Edits to a minibinder against a bacterial RidA family protein

The target was a bacterial protein of the RidA family. Its sequence, which may represent one domain of the protein, was: MNSIKKTSLDSYPFPIGPYSIARKLGNTLYLSGQIGIDPETMQLANGIEKQMHRAFQNMQAVLADVGATFKNVVKITIFITDMNTFPLVNQVMSEYFSEPYPARSTLGVKELPKGAVVEIEGIAEL

The site was made of loops and was engaged by a minibinder of 64 residues, which started as: MTKAELKIALRTFKRFKKQVAFWIGPDAKVTKEEKDGNLVAYVESEQGKWTYVIYPDGTAEQVN

The two are predicted to dock like this:
């Protein structure tokens, strides 16, 4: 583990496979994508709004492992399977971010892992 | 590990198996052993092989 050595399996979905939950280089933290999976039940939240909140909550838990918050996030990328849900991205992000807002891209994608309808990834400055 | 620490580590291993089945699939083979005061978990599948350490406090990390 390059920048996060230990974690509880209850805080966020544990990274299984050839990737890290996050990589730290200097003061920059590169965050793997999060989908709206409850880390205790391993079930997707029901519907895009609840999946979006869960994805941000999972990222929040990863940030907390290194003593960080969303104030440290300088870039966010949001993947959604239905661009008609773009206004919900703004609504949900307003609950986790304040000025200064991160740089952002939002992309429509064909599909996401495990049938998720939203995924987020980020870059944080510690 | 103490008896209490092993109980905690085994609880984490149970949750770990559930996550392996979710991410990798039900055909992944998950085994464990006590080593150097920790519980070492091995994942073997057609997608790859990975090794994790589960600590006496119930936390875990990937080691390869």
């Amino acid at each position: 583990m390059n920048s996060i050595k230990k974690t509880s399996l209850d805080s966020y979905p544990f990274p299984i496979g050839p990737y890290s939950i996050a990589r730290k280089l200097g003061n920059t933290l590169y965050l793997s994508g999060q989908i709206g999976i409850d880390p205790e039940t391993m079930q997707l939240a029901n519907g895009i709004e609840k999946q979006m909140h869960r994805a941000f909550q999972n990222m929040q838990a990863v940030l907390a492992d290194v003593g960080a918050t969303f104030k440290n996030v300088v870039k966010i990328t949001i993947f959604i399977t239905d661009m008609n849900t773009f206004p919900l991205v703004n609504q949900v992000m307003s609950e986790y971010f304040s000025e200064p807002y991160p740089a952002r891209s939002t992309l429509g994608v064909k599909e996401l892992p495990k049938g998720a309808v939203v995924e987020i990834e980020g870059i944080a400055e510690l | 590990m103490t008896k209490a620490e092993l109980k905690i580590a085994l609880r984490t291993f149970k949750r770990f198996k559930k996550q392996v089945a979710f991410w990798i699939g039900p055909d992944a083979k998950v085994t464990k052993e006590e080593k150097d005061g920790n519980l070492v978990a091995y994942v073997e599948s057609e997608q790859g092989k990975w090794t994790y350490v589960i600590y006496p406090d119930g936390t875990a990390e990937q080691v390869n």

All structures and changes in binding described here were predicted by computer, and none was measured experimentally.

The site comprised target K5 to D10, the largely nonpolar stretch from P13 to Y19, several residues between I35 and M42, and K114. In the starting model, the binder's first helix lay across target L9, F14, I16 and M42, while its third and fourth strands met the target around K5 to T7 and F14 to P18. Each variant was made from the best design so far and compared with it, beginning with the starting design.

The V20L/A60K variant underperformed in silico. Binder L20 rested against target I16 as valine had, and K60 kept the alanine's backbone hydrogen bond with target T7 and contact with F14 while adding a salt bridge to D10. The binder's helix, however, lost interactions with target L9 and T41. The new charge pair apparently did not make up for this, although the effects of the two edits could not be separated. Neither was kept.

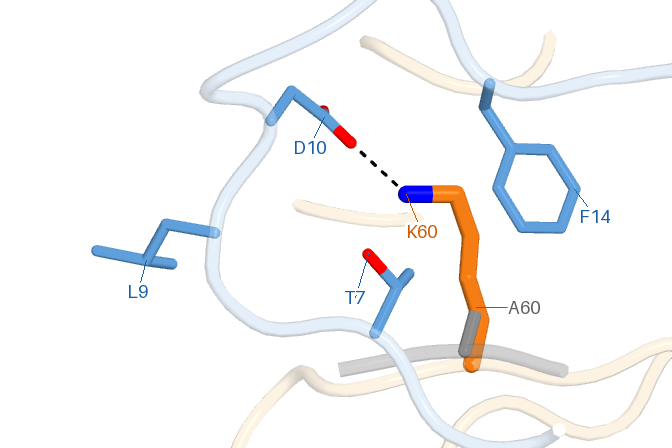
Binder edit A60K is shown with the old side chain in gray, the new one in orange, and target T7, L9, D10 and F14 in blue. Only one of the repeated predictions is pictured each time, with dashes for its possible hydrogen bonds; a bond that most other predictions lack is treated as absent in the text.

With V20Y, predicted affinity fell. Tyrosine still touched target I16 but found no further partner for its ring or hydroxyl, and binder K18 exchanged its hydrogen bond to the target T41 backbone for contact with M42. A larger side chain at position 20 may have disturbed the seating of the helix.

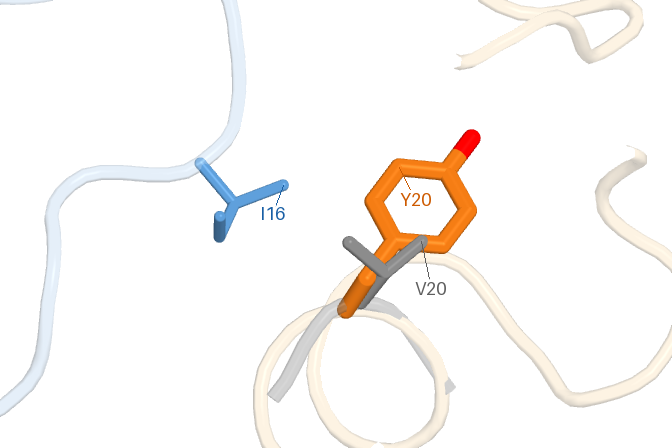
Binder edit V20Y is shown beside target I16.

L10E left predicted binding essentially unchanged and was not carried forward. Neither leucine nor glutamate at this position in the first helix made lasting contact with the target, which probably explains why a new charge mattered so little.

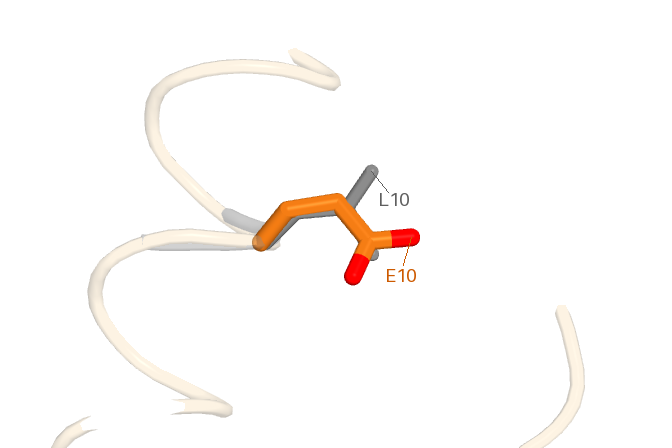
Binder edit L10E is shown, with no target residue near enough to draw.

Y55H/Q62A performed about as well in silico as the starting design, which remained the best design so far. On the binder's third strand, histidine took over the tyrosine's contact with target K6. On the fourth, alanine gave up the glutamine's hydrogen bond to the backbone of target G17. That bond therefore seemed dispensable, at least alongside H55.

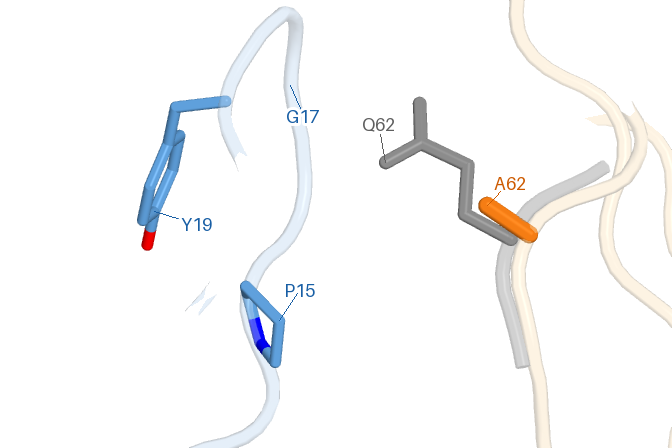
Binder edit Q62A is shown with target P15, G17 and Y19.

Predicted binding was weaker with V20I. Isoleucine preserved both the branching of valine and its contact with target I16, yet the hydrogen bond from binder K18 to target T41 disappeared again. Since one extra carbon was unfavorable, as a whole ring had been, there appeared to be little spare room at position 20.

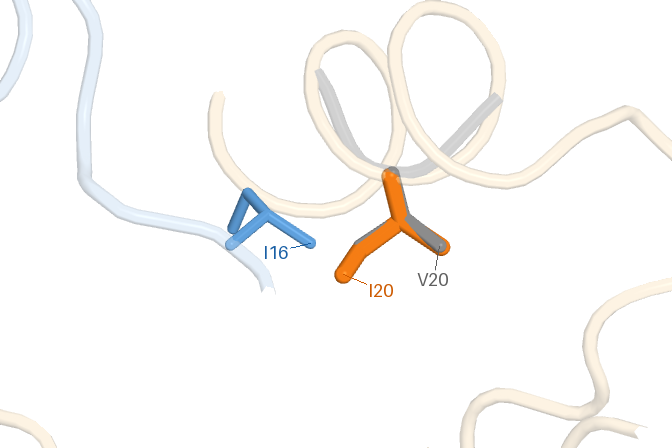
Binder edit V20I is shown next to target I16.

Computed binding went down with Q62W. Tryptophan lost the hydrogen bond to target G17 and formed no stable contact of its own. Elsewhere the binder gained interactions with target P13 and P15 but lost its bond to T41. Because the alanine variant had tolerated losing the same G17 bond, the bulk of tryptophan was the likelier cause.

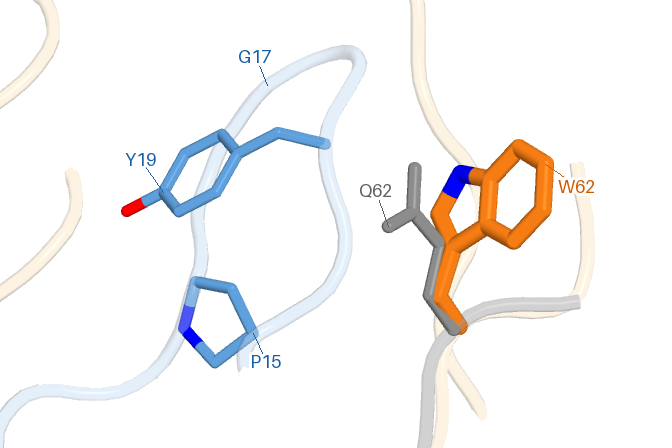
Binder edit Q62W is shown near target P15, G17 and Y19.

V20F/F22L underperformed by a wide margin in silico. Binder F22 had lain against target I37, M42 and K114, with a hydrogen bond from its backbone to K114, whereas leucine retained only M42. Binder F20 still touched target I16, but the binder as a whole moved on the target, and its F16 lost contact with target L9 and I16. Crowding at position 20 and loss of the ring at position 22 could both have contributed.

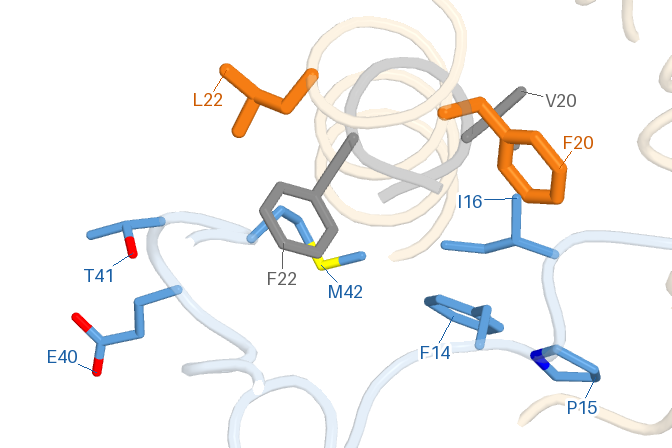
Binder edits F22L and V20F are shown with target F14, P15, I16, E40, T41 and M42, the old binder being superimposed on the new pose.

Predicted affinity decreased with F22D. Aspartate kept the backbone hydrogen bond to target K114 and the contact with M42, but no longer packed against I37 or K114, and it formed no salt bridge with the lysine. This patch seemed to suit a broad nonpolar ring, which can lie along the hydrocarbon part of a lysine, better than a short acidic group.

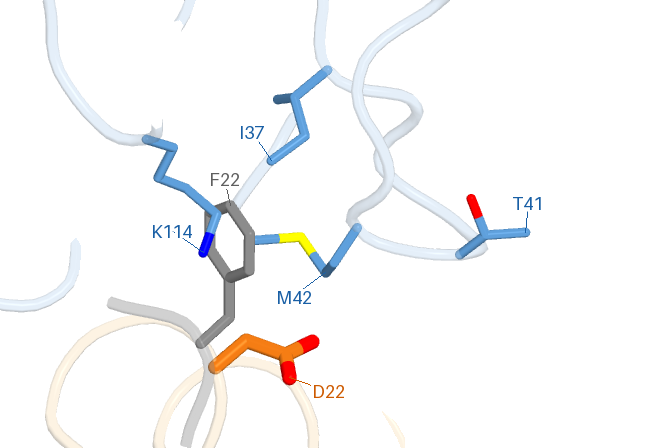
Binder edit F22D is shown with target I37, T41, M42 and K114.

D57N made no appreciable difference to computed binding and was not retained. The aspartate, in a binder loop, had only grazed target K6, and asparagine had no persistent partner. A salt bridge appeared between binder E61 and target K5, and binder W23 gained interactions with target P13 and K114, without any net benefit.

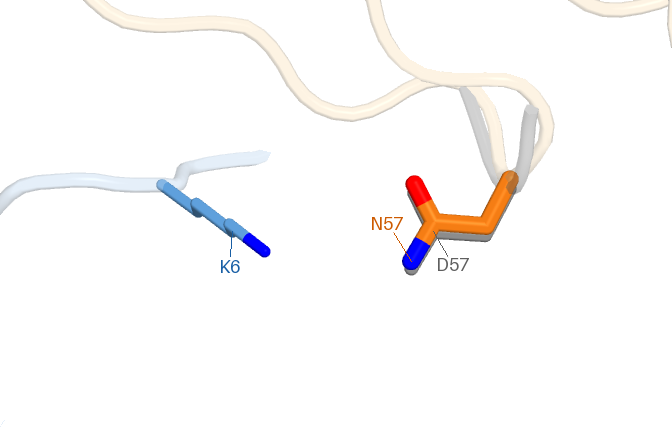
Binder edit D57N is shown beside target K6.

Predicted affinity held steady with A60M. Methionine preserved the backbone pairing with target T7 and the contact with F14, and it also reached L9. Binder F16 and Q19 meanwhile lost their own interactions with target L9, so gain and loss may have cancelled. The starting design remained the best design so far.

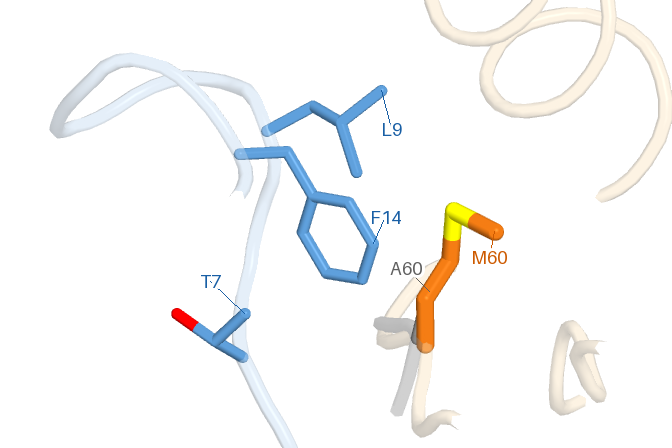
Binder edit A60M is shown with target T7, L9 and F14.

K18Q/Q19L outperformed the starting design in silico. Binder Q19 had hydrogen bonded to the backbone of target L9 and F14 while touching F14 and M42. Leucine gave up those bonds and settled among target L9, F14, I16 and M42. Binder Q18 lost the lysine's bond to target T41 and had no regular partner, while binder R15 gained hydrogen bonds to the backbone of target P39 and E40. A nonpolar side chain plausibly suited the hydrophobic surroundings of position 19, although neither edit was tested alone. Both were carried forward in the new best design so far.

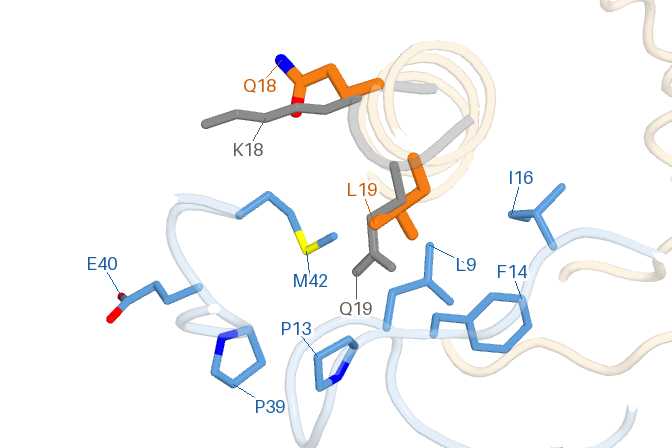
Binder edits Q19L and K18Q are shown with target L9, P13, F14, I16, P39, E40 and M42.

On that background, A60Y/E61R made predicted binding much weaker. Tyrosine contacted target L9 and F14, but the backbone hydrogen bond that had tied the binder's fourth strand to target T7 was gone. Arginine lost the glutamate's contact with target K5, and binder Y52 parted from target F14. The large ring may have displaced the strand, and the positive charge may have been repelled by target K5 and K6, but their shares could not be told apart.

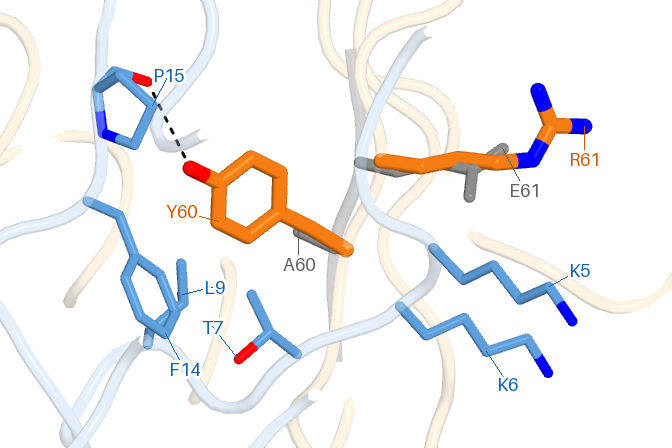
Binder edits A60Y and E61R are shown with target K5, K6, T7, L9, F14 and P15.

Computed binding went down sharply with F22G/Y55M. Glycine kept the backbone hydrogen bond to target K114 but, having no side chain, lost all the packing against I37, M42 and K114. Binder L19 also lost contact with target I16, whereas M55 touched target K6 as tyrosine had. The contacts pointed toward position 22, where glycine could also destabilize the helix, though a cost from Y55M was not excluded.

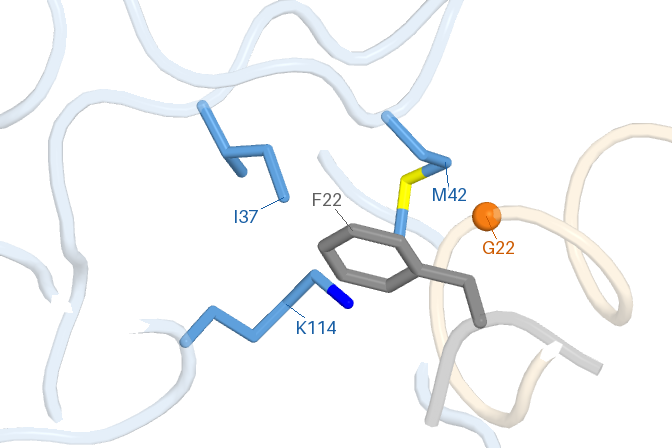
Binder edit F22G is shown with target I37, M42 and K114.

F16I/W50L caused a large decrease in predicted affinity. At binder position 16, contact switched from target I16 to F14. On the third strand, binder W50 had covered target G17 and P18, while leucine touched I16 and G17 and left P18 behind. The hydrogen bond from binder Y52 also moved from the backbone of target G17 to that of P15. Removing the two aromatic side chains together seemed to spoil the fit around this loop.

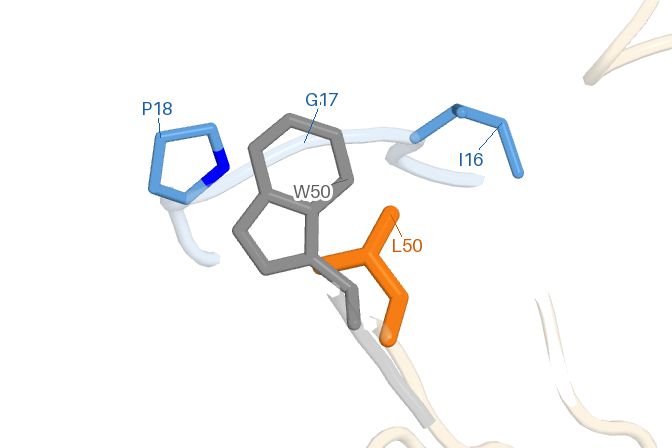
Binder edit W50L is shown with target I16, G17 and P18.

With A60Q, predicted affinity fell steeply. Glutamine kept the backbone bond with target T7 and the contact with F14 and added L9, just as the tolerated methionine had, so the contacts did not explain the result. Placing a polar amide between nonpolar side chains may have been costly, but methionine had been tried before K18Q/Q19L, which limited the comparison.

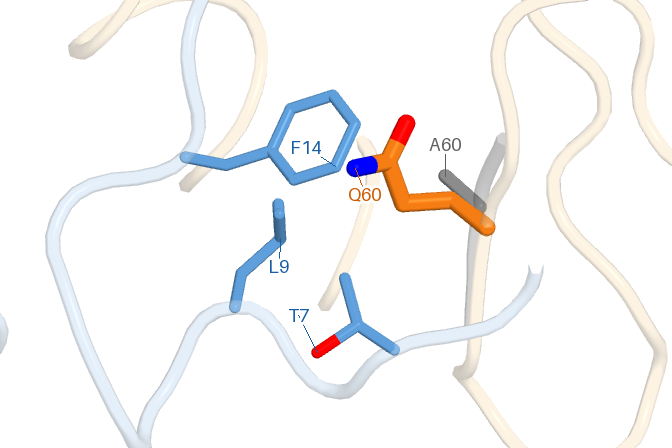
Binder edit A60Q is shown among target T7, L9 and F14.

W50Y underperformed in silico. Like tryptophan, tyrosine lay against target G17 and P18, but contacts along the binder's helix were redistributed. Binder T12 and R15 left target L9, and R15 lost its bond to target E40, while residues farther along gained contacts with target P13, I35 and M42. The broader tryptophan ring may have supported the binder on this glycine and proline surface better than a smaller side chain could.

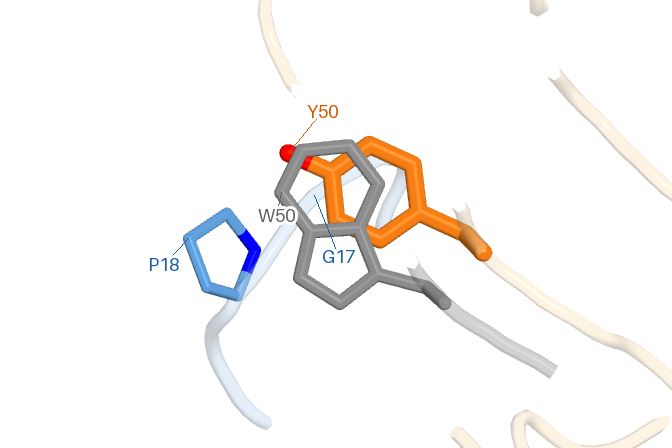
Binder edit W50Y is shown beside target G17 and P18.

Predicted affinity rose with L19V. Valine kept the leucine's contacts with target F14, I16 and M42, although neither it nor binder R15 now reached target L9. Binder W23 gained contact with target I37, and binder E61 formed a salt bridge with target K5. The shorter side chain may have let the helix settle more comfortably while keeping this position nonpolar. The edit was carried forward with K18Q in the best design so far.

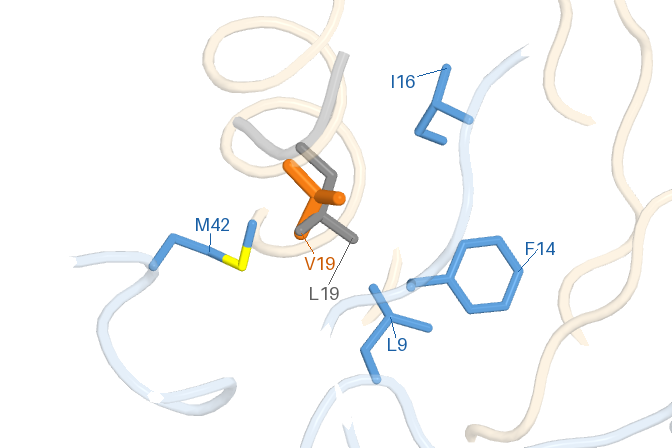
Binder edit L19V is shown with target L9, F14, I16 and M42.

Y52R/E61Q gave weaker predicted binding and was not kept. Binder Y52 had touched target F14 and I16 and hydrogen bonded to the G17 backbone, whereas arginine kept F14, lost I16 and bonded to the P15 backbone. Binder Q61 lay against target K5 and K6 but could not form the salt bridge. Either loss could have mattered, and new interactions of binder W50 with target I16 and G17 evidently did not compensate.

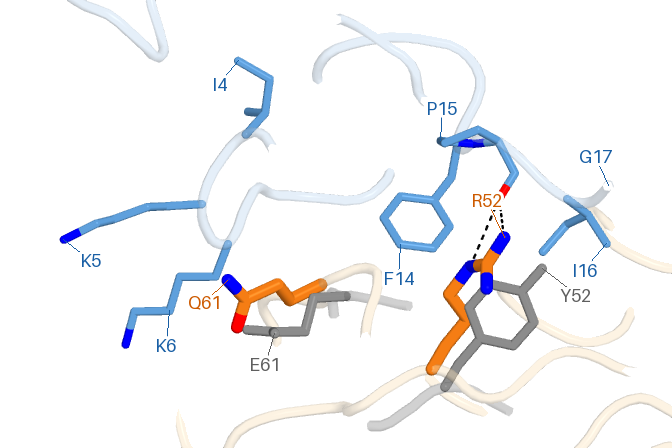
Binder edits Y52R and E61Q are shown with target I4, K5, K6, F14, P15, I16 and G17.

The best design overall differed from the start by K18Q/Q19V. Its predicted binding was far stronger than that of the starting design, and its interface was modelled with confidence. Its sequence was: MTKAELKIALRTFKRFKQVVAFWIGPDAKVTKEEKDGNLVAYVESEQGKWTYVIYPDGTAEQVN

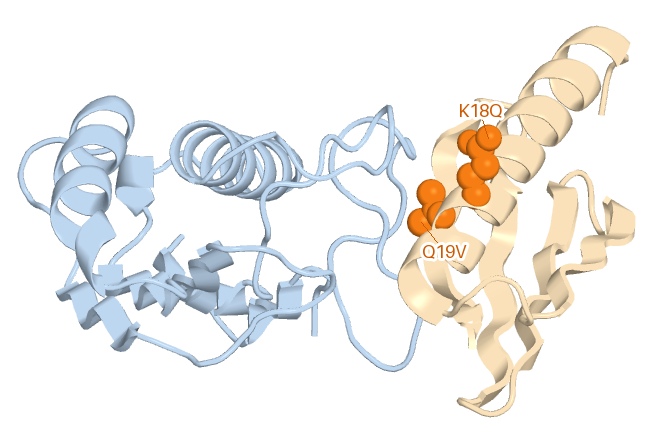
The whole final complex is shown with the target in pale blue, the binder in pale orange and the side chains that differ from the start as orange spheres.

Taken together, the predictions favored a closely fitted nonpolar helix face over target F14, I16 and M42. Valine did best among the residues tried at binder positions 19 and 20, flanked by F16, W23 and I24, and every variant with a larger residue at position 20 underperformed in silico. Position 22 was best served by phenylalanine spanning target I37, M42 and K114. On the third strand, the favored design kept W50 over target G17 and P18 and Y52 against target F14 and I16, although positions 16 and 52 of the binder were changed only in paired edits.

On the fourth strand, the predictions favored preserving the backbone bond from position 60 to target T7, with alanine sufficient and methionine tolerated, and were consistent with keeping an acidic residue at position 61 near target K5. Binder positions 10 and 57 were indifferent to the edits tried. The changes that the predictions argued against were added bulk at position 20, tryptophan at 62, loss of the ring at 22, a smaller side chain at 50, and a polar or aromatic one at 60.